User: The target is a bacterial GST N-terminal domain-containing protein.

Target sequence: MPKVKLHRCQFTFLHTGLDACWNAEKALRDQGIEYEVVKHNGLKKGNRPALEALSGQSKLPVIEFEDGSAYREESKDMAKRIRAGELFS

Starting minibinder: SLEREAKRALLRAIKVLNKPSSDEEIKSAVRELVDVLFRKYGSLSEALRWTRRELKKEGADDEPIASFLMAVALFWREKANQ

Predicted starting complex, target first:
Amino acid sequence: MPKVKLHRCQFTFLHTGLDACWNAEKALRDQGIEYEVVKHNGLKKGNRPALEALSGQSKLPVIEFEDGSAYREESKDMAKRIRAGELFS
Amino acid sequence: SLEREAKRALLRAIKVLNKPSSDEEIKSAVRELVDVLFRKYGSLSEALRWTRRELKKEGADDEPIASFLMAVALFWREKANQ
Repeated sequence: MPKVKLHRCQFTFLHTGLDACWNAEKALRDQGIEYEVVKHNGLKKGNRPALEALSGQSKLPVIEFEDGSAYREESKDMAKRIRAGELFS
Repeated sequence: SLEREAKRALLRAIKVLNKPSSDEEIKSAVRELVDVLFRKYGSLSEALRWTRRELKKEGADDEPIASFLMAVALFWREKANQ
């Protein structure tokens, strides 16, 4: 079973530090944390009702833990926490 | 006209991004737009300004706009190197 679900945008091929979703995903990969990608479609407000229900907001990326709780902050801060080995603290 | 072609390609890409789509479907839609933009504009900067403006007209949020522009830039540079 994956340790987390990574809720991210559809642009999975953008592998640059300017891409918030990639920042989080690369950090998970580099730390060897098992994750499942959950893609969220759309370019307009209100196109992310499942994300709203999960996290109380519509921005990506969002990490969903096994207990169903959601975690998000700025992607570089998320990446820093992950790389420090502190995601599950 | 190239403007009409570009708008058509943009609207098609928006439809692809508003539904579950494969990486290849998304890449193909953005490449089609870039093919037109490359013929219409002399620089990436001009193409990005047009694309941002048109996405805003369609009601896109700032975050997905930034990602879309990165994809346009990626494929523009790919085409420029051919």

All structures and effects on binding here come from predictions, not from experiments.

Trial 1 mutates the binder with D23Y, G59Y and P64L. What happens?

Advisor: These mutations are expected to hurt badly, so the starting design remains the template. Binder Asp23 hydrogen-bonds to target Thr12 and forms a salt bridge with target Lys39; tyrosine trades both for packing against target Phe13. Leu64 keeps proline's contact with target Leu43 and adds target Cys9, while Tyr59 only grazes the surface. The lost charge pair may outweigh the new packing.

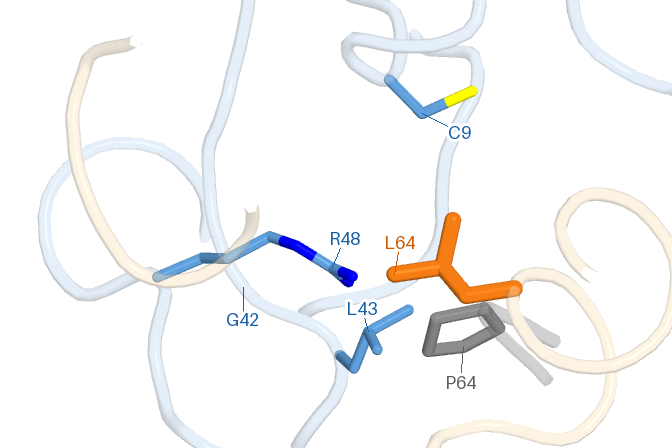
P64L is shown with the old side chain gray, the new one orange, and target Cys9, Gly42, Leu43 and Arg48 blue. Throughout, dashed lines are the polar contacts of just the one model drawn; some don't hold up in repeat predictions, and the text doesn't count them.

User: What about L17F and S67A in trial 2?

Advisor: The pair is expected to hurt. Like leucine, binder Phe17 rests against target Phe11 and Leu43, but it loses target Gln10. Ala67 still meets target Phe11, now without a hydroxyl, and binder Asp61 stops packing against target Lys45. Either mutation could be responsible.

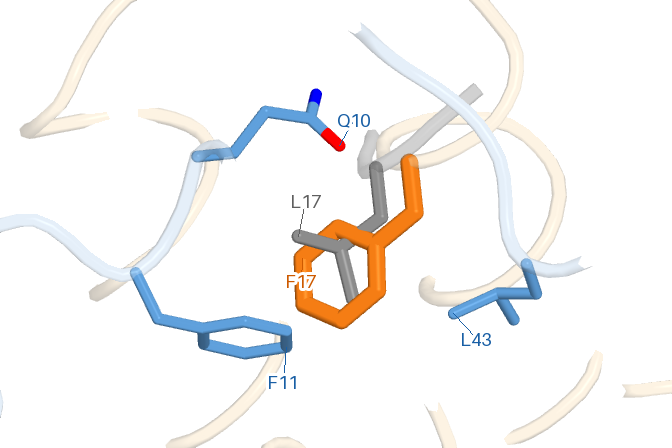
L17F appears with target Gln10, Phe11 and Leu43.

User: How does trial 3 fare with N18H, A60S and P64M?

Advisor: Little change is expected, and the template stays. Where binder Asn18 only brushes the target's loop, His18 hydrogen-bonds to its Asn41 and Leu43 and lies against its Gly42. Ser60 and Met64 both retain target Leu43, and the methionine also reaches target Cys9. The extra contacts bring no predicted gain.

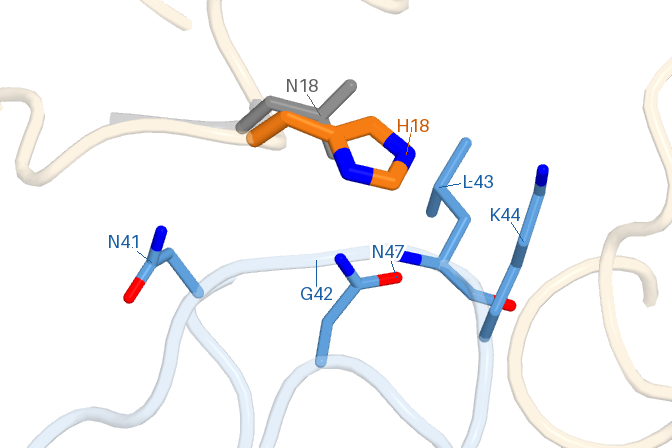
N18H is drawn beside target Asn41, Gly42, Leu43, Lys44 and Asn47.

User: And trial 4, with P64M, M70Y and L74F?

Advisor: This set is expected to hurt. In the binder's fourth helix, Tyr70 keeps target Leu14 but exchanges target Leu18 and Asp19 for Thr16. Phe74 loses leucine's contact with target Phe13, and binder Ala71 leaves target Phe11 and Phe13. Although Met64 gains packing, the bulky rings may keep this helix from settling closely.

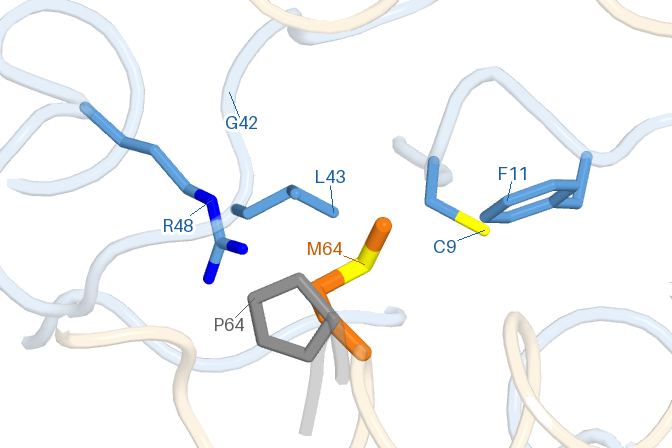
P64M is shown among target Cys9, Phe11, Gly42, Leu43 and Arg48.

User: Trial 5 makes E63N, S67N and F68Y. What is the result?

Advisor: They are expected to hurt severely. In the template, binder Glu63 forms a salt bridge with target Arg48, while binder Ser67 and Phe68 touch target Phe11. The variant cannot be placed reliably, so its contacts are unknown. Removing a charge and adding polarity beside an aromatic ring are both possible costs.

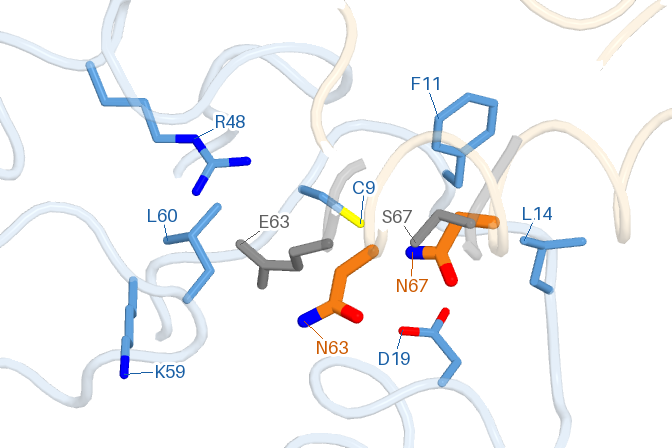
S67N and E63N appear with target Cys9, Phe11, Leu14, Asp19, Arg48, Lys59 and Leu60.

User: What do N18W and P64M do in trial 6?

Advisor: Together they are expected to hurt. Binder Trp18 goes beyond asparagine's faint contacts, leaning on target Lys44 and bonding through its backbone to target Asn41. Met64 keeps target Leu43 and adds target Gly42. These gains do not explain the decline.

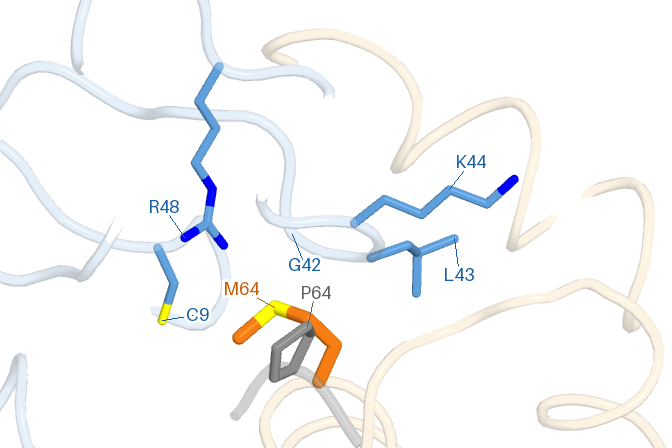
P64M is drawn with target Cys9, Gly42, Leu43, Lys44 and Arg48.

User: How about L55I and M70W in trial 7?

Advisor: These are expected to hurt considerably. Ile55 makes firmer contact with target Leu43, but Trp70 holds only target Leu18, whereas methionine also touches target Leu14 and Asp19. Neighbouring binder Ala71 shifts from target Phe13 to Leu14. A flexible chain may fit this patch better than a rigid ring.

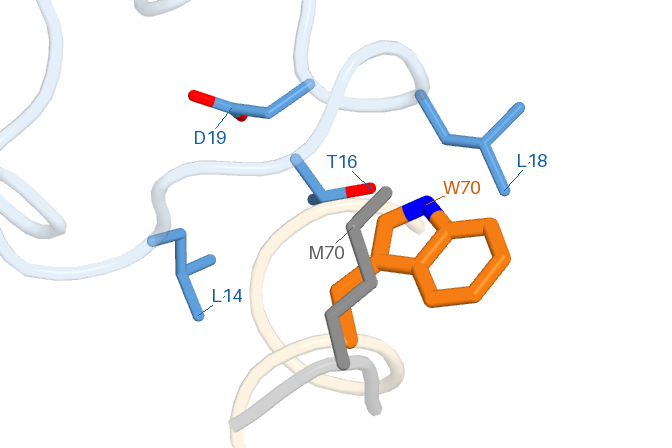
M70W is shown beside target Leu14, Thr16, Leu18 and Asp19.

User: Trial 8 combines K19T, P20N and D23Y. What follows?

Advisor: The combination is expected to hurt badly. Binder Thr19 moves a backbone hydrogen bond from target Gln10 to Asn41, and Asn20 stays as peripheral as proline. Tyr23 again abandons target Thr12 and Lys39 for Phe13, adding to the suspicion that aspartate's polar contacts matter.

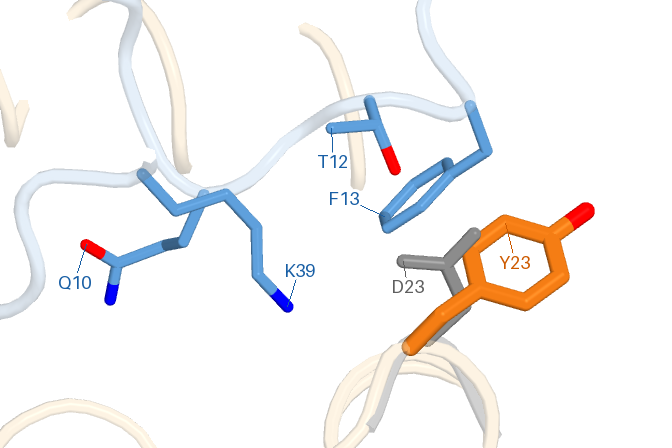
D23Y appears with target Gln10, Thr12, Phe13 and Lys39.

User: What about trial 9, with L17F, K19L and E54N?

Advisor: This set is expected to help greatly, and it becomes the template. Binder Phe17 keeps leucine's packing against target Gln10, Phe11 and Leu43 and extends it to Gly42. Its backbone now bonds to target Gln10 and Asn41 instead of Gly42. Leu19 preserves the backbone bond to target Gln10, and Asn54 makes no lasting contact.

Nearby, binder Asn18 and Ser21 gain hydrogen bonds to target Asn47 and Lys39 respectively, though some packing is lost elsewhere. The ring plausibly bridges two target loops, but L17F also features in the unfavorable trial 2, so it cannot take the credit alone.

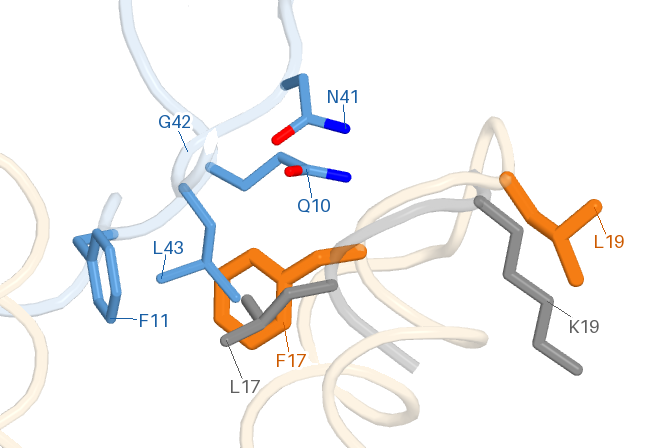
L17F and K19L are drawn with target Gln10, Phe11, Asn41, Gly42 and Leu43.

User: How do D61E and S67D compare with that template in trial 10?

Advisor: They are expected to hurt substantially. Binder Glu61 keeps aspartate's hydrogen bonds to the backbone of target Leu43 and Lys45. Asp67 still touches target Phe11 but brings a negative charge close to target Asp19, where repulsion is likely. Binder Phe17 also loses target Asn41 and Gly42.

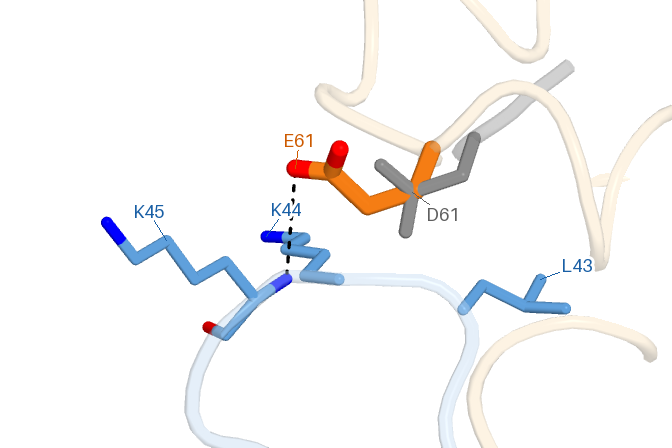
D61E is shown with target Leu43, Lys44 and Lys45.

User: And D61M with A71Y in trial 11?

Advisor: This pair is also expected to hurt a great deal. Binder Met61 spreads over target Lys44, Lys45, Arg48 and Ser58, but loses aspartate's hydrogen bond to the Lys45 backbone. Tyr71 keeps target Phe11 while swapping target Phe13 for Leu14, and binder Phe17 loses part of its hold. The space around Ala71 may be too tight for a ring.

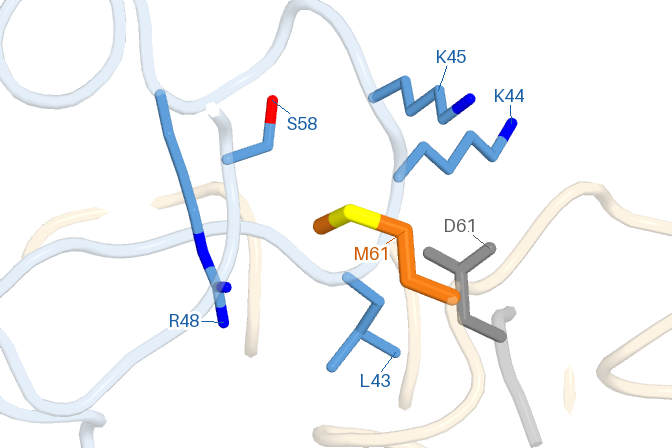
D61M appears among target Leu43, Lys44, Lys45, Arg48 and Ser58.

User: Trial 12 introduces S21E, D23L and S67I. How does it go?

Advisor: It is expected to hurt sharply. Binder Glu21 loses serine's backbone bond to target Lys39, and Leu23 gives up target Thr12 and Lys39 for Phe13. Ile67 stays against target Phe11. Like tyrosine, leucine seems a poor substitute for a carboxylate facing a hydroxyl and a positive charge.

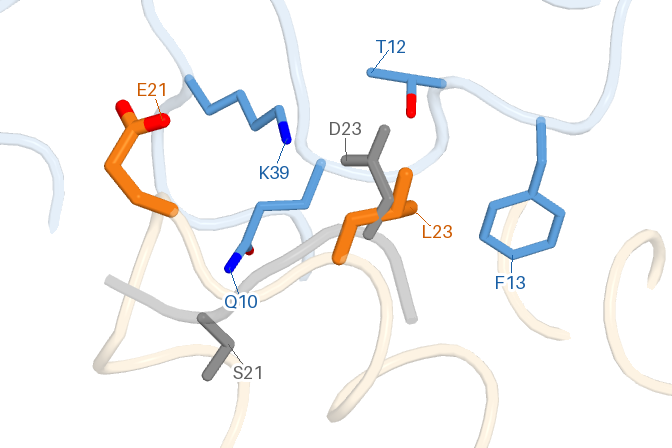
D23L and S21E are drawn beside target Gln10, Thr12, Phe13 and Lys39.

User: What comes of F17D, N18H and F75W in trial 13?

Advisor: These mutations are expected to hurt severely. In the template, binder Phe17 sits against target Phe11 and Leu43, Asn18 bonds to target Asn41 and Asn47, and Phe75 touches target Phe13. No dependable arrangement emerges for the variant. A charge in Phe17's hydrophobic surroundings is a plausible cause, though it is not isolated.

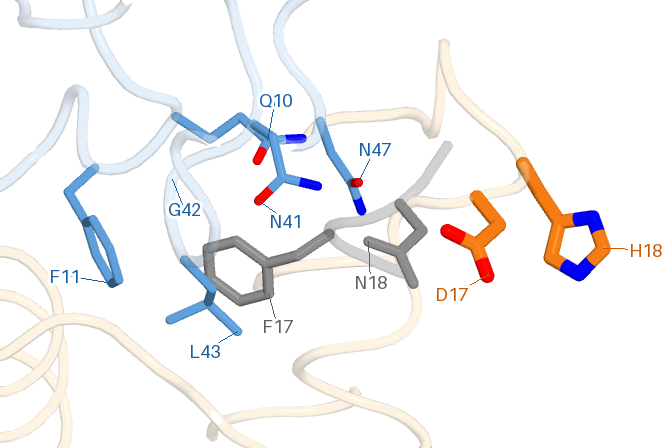
F17D and N18H are shown with target Gln10, Phe11, Asn41, Gly42, Leu43 and Asn47, with the variant overlaid on the template's pose.

User: How about trial 14, with N18H, K27I and E58M?

Advisor: That set is expected to hurt. Binder His18 keeps the hydrogen bond to target Asn41 but not to Asn47, and Met58 loses glutamate's backbone bond to target Lys44. Ile27 touches target Phe13 just as lysine does. The thinner hydrogen bonding along this target loop may account for the result.

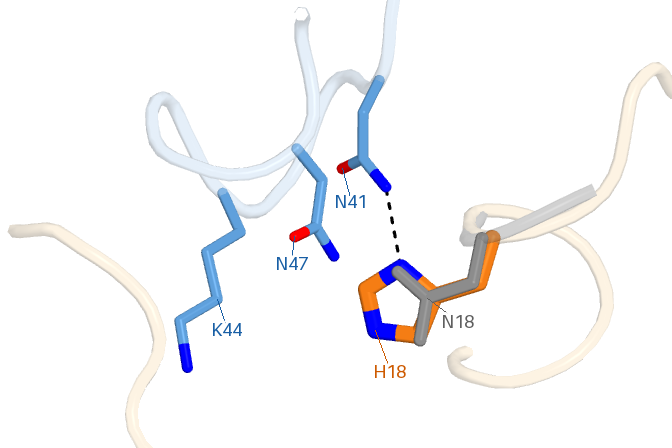
N18H appears with target Asn41, Lys44 and Asn47.

User: Trial 15 makes I14T, P64S and F75L. What is the effect?

Advisor: They are expected to make little difference, so the template stays. Binder Ser64 adds hydrogen bonds to the backbone of target Gly42 and Leu43, which proline cannot donate, and Thr14 meets target Leu43 more firmly. However, binder Leu75 and Ile26 lose target Phe13. Gains and losses may cancel.

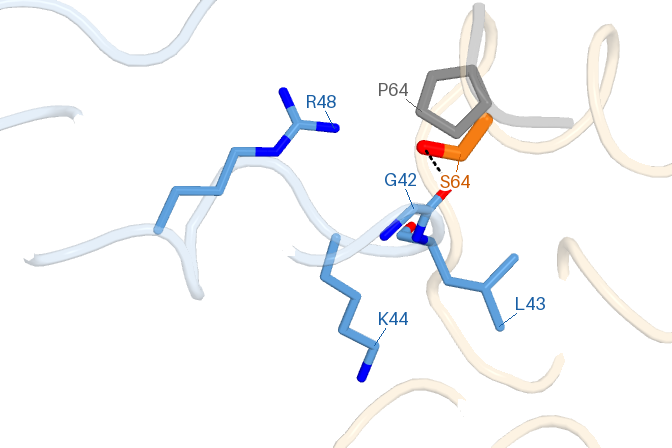
P64S is drawn with target Gly42, Leu43, Lys44 and Arg48.

User: What do F17V and P64F do in trial 16?

Advisor: The pair is expected to hurt. Binder Val17 still packs against target Phe11, but no longer against target Gln10, Gly42 or Leu43, and binder Asn18 loses its bonds to target Asn41 and Asn47. Phe64 newly reaches target Phe11, yet a ring there apparently does not replace the one at position 17.

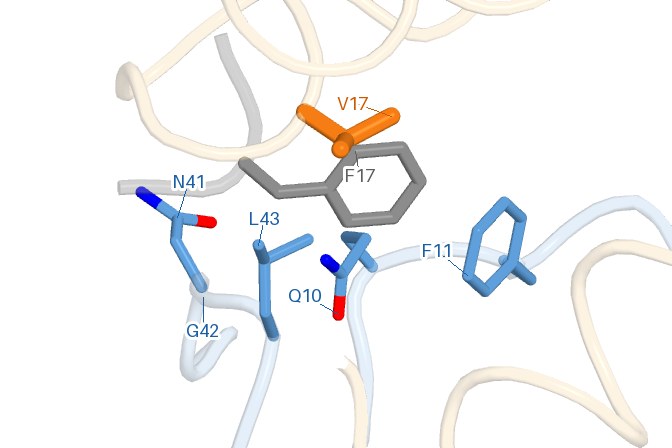
F17V is shown among target Gln10, Phe11, Asn41, Gly42 and Leu43.

User: And trial 17, with I26L and F68L?

Advisor: Though conservative, these are expected to hurt badly. Binder Leu26 retains target Gln10 and Phe13, while Leu68 keeps target Phe11 but loses Leu43. Binder Phe17 and Asn18 also lose their bonds to target Asn41. Phenylalanine may be needed at position 68 to span both hydrophobic side chains, although the altered branching at 26 could contribute.

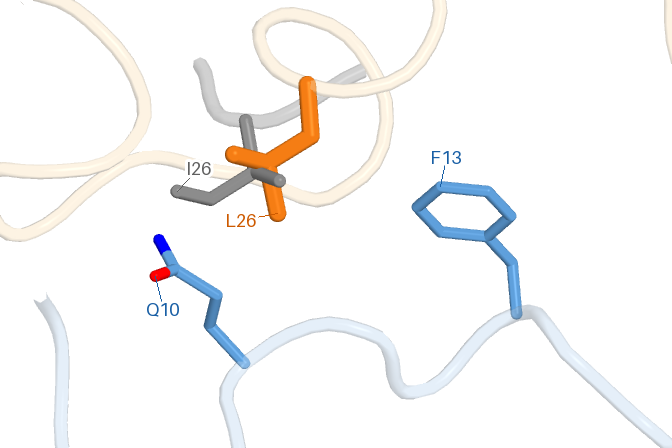
I26L appears beside target Gln10 and Phe13.

User: How does trial 18 fare with V30I and P64G?

Advisor: These are expected to help, and both enter the template. Binder Ile30 just reaches target Phe11 and Phe13, where valine has no stable contact. Gly64 only skims target Gly42 and Leu43, which proline packs against, and binder Leu19 loses its bond to target Gln10. The contacts do not readily explain the gain; slightly more bulk at 30 or more backbone freedom at 64 might improve the fit.

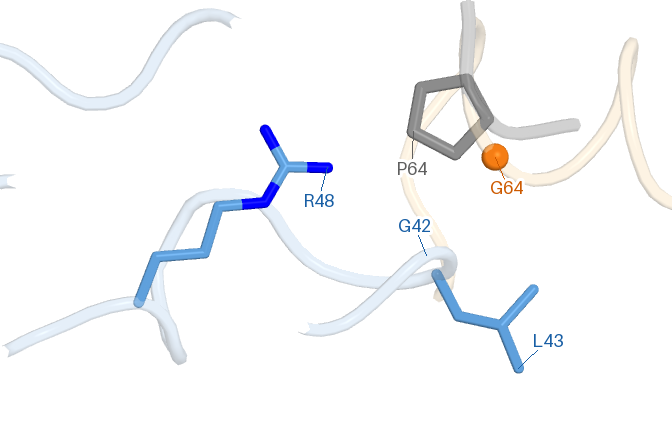
P64G is drawn with target Gly42, Leu43 and Arg48.

User: What about G59E and S67F in trial 19?

Advisor: They are expected neither to help nor to hurt, and are not carried forward. Binder Phe67 extends serine's contact with target Phe11 to target Leu14 and Asp19, while Glu59, like glycine, hardly reaches target Lys44. There appears to be room for the ring, but no clear reward.

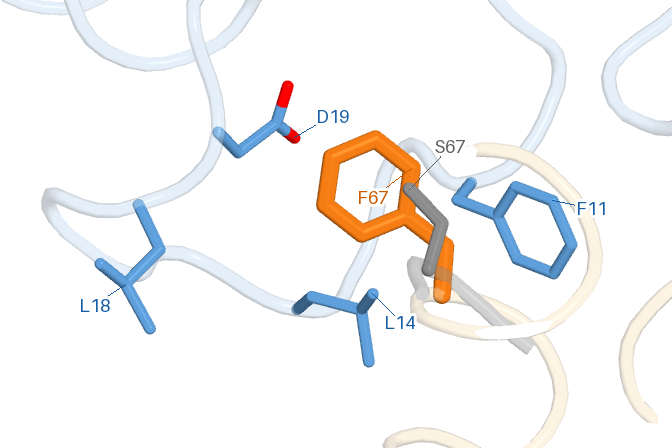
S67F is shown with target Phe11, Leu14, Leu18 and Asp19.

User: Which design is best overall, and what does this target want from a binder?

Advisor: The best is the trial 18 template, carrying L17F, K19L, V30I, E54N and P64G. It is predicted to be far better than the start, with a confidently modelled interface.

Final sequence: SLEREAKRALLRAIKVFNLPSSDEEIKSAIRELVDVLFRKYGSLSEALRWTRRNLKKEGADDEGIASFLMAVALFWREKANQ

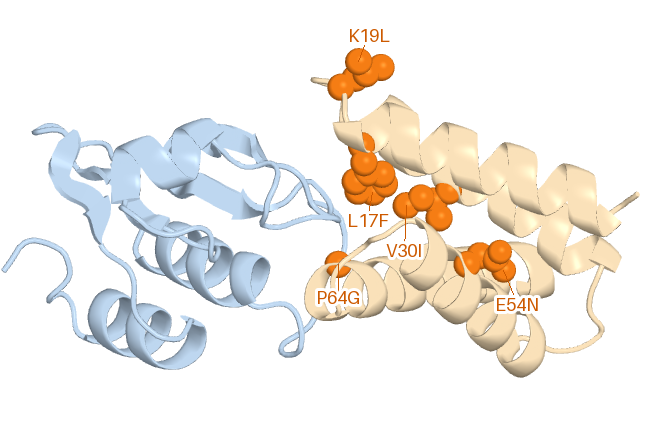
The final complex is shown with the target pale blue, the binder pale orange and the side chains that differ from the start as orange spheres.

The predictions favor hydrophobic cover for the target's loop residues Phe11, Phe13 and Leu43. Binder Phe17 and Phe68 each span target Phe11 and Leu43, while binder Ile26, Lys27, Ala71, Leu74 and Phe75 gather around target Phe13. Flexible binder Met70 rests on target Leu14.

They also favor short polar side chains around that patch: binder Asp23 for target Thr12 and Lys39, Asn18 for target Asn41, and Asp61 for the backbone of target Leu43 and Lys45, with a salt bridge to that lysine in the final design. Glycine at binder position 64 does well alongside Ile30, whereas no variant with a larger residue there improves.

On the binder, the predictions argue against replacing Asp23, Asp61 or Phe68, shrinking or charging Phe17, putting bulky rings at 70 or 71, and placing an acid at 67 near target Asp19. Every trial changes several residues at once, so each of these preferences remains an inference.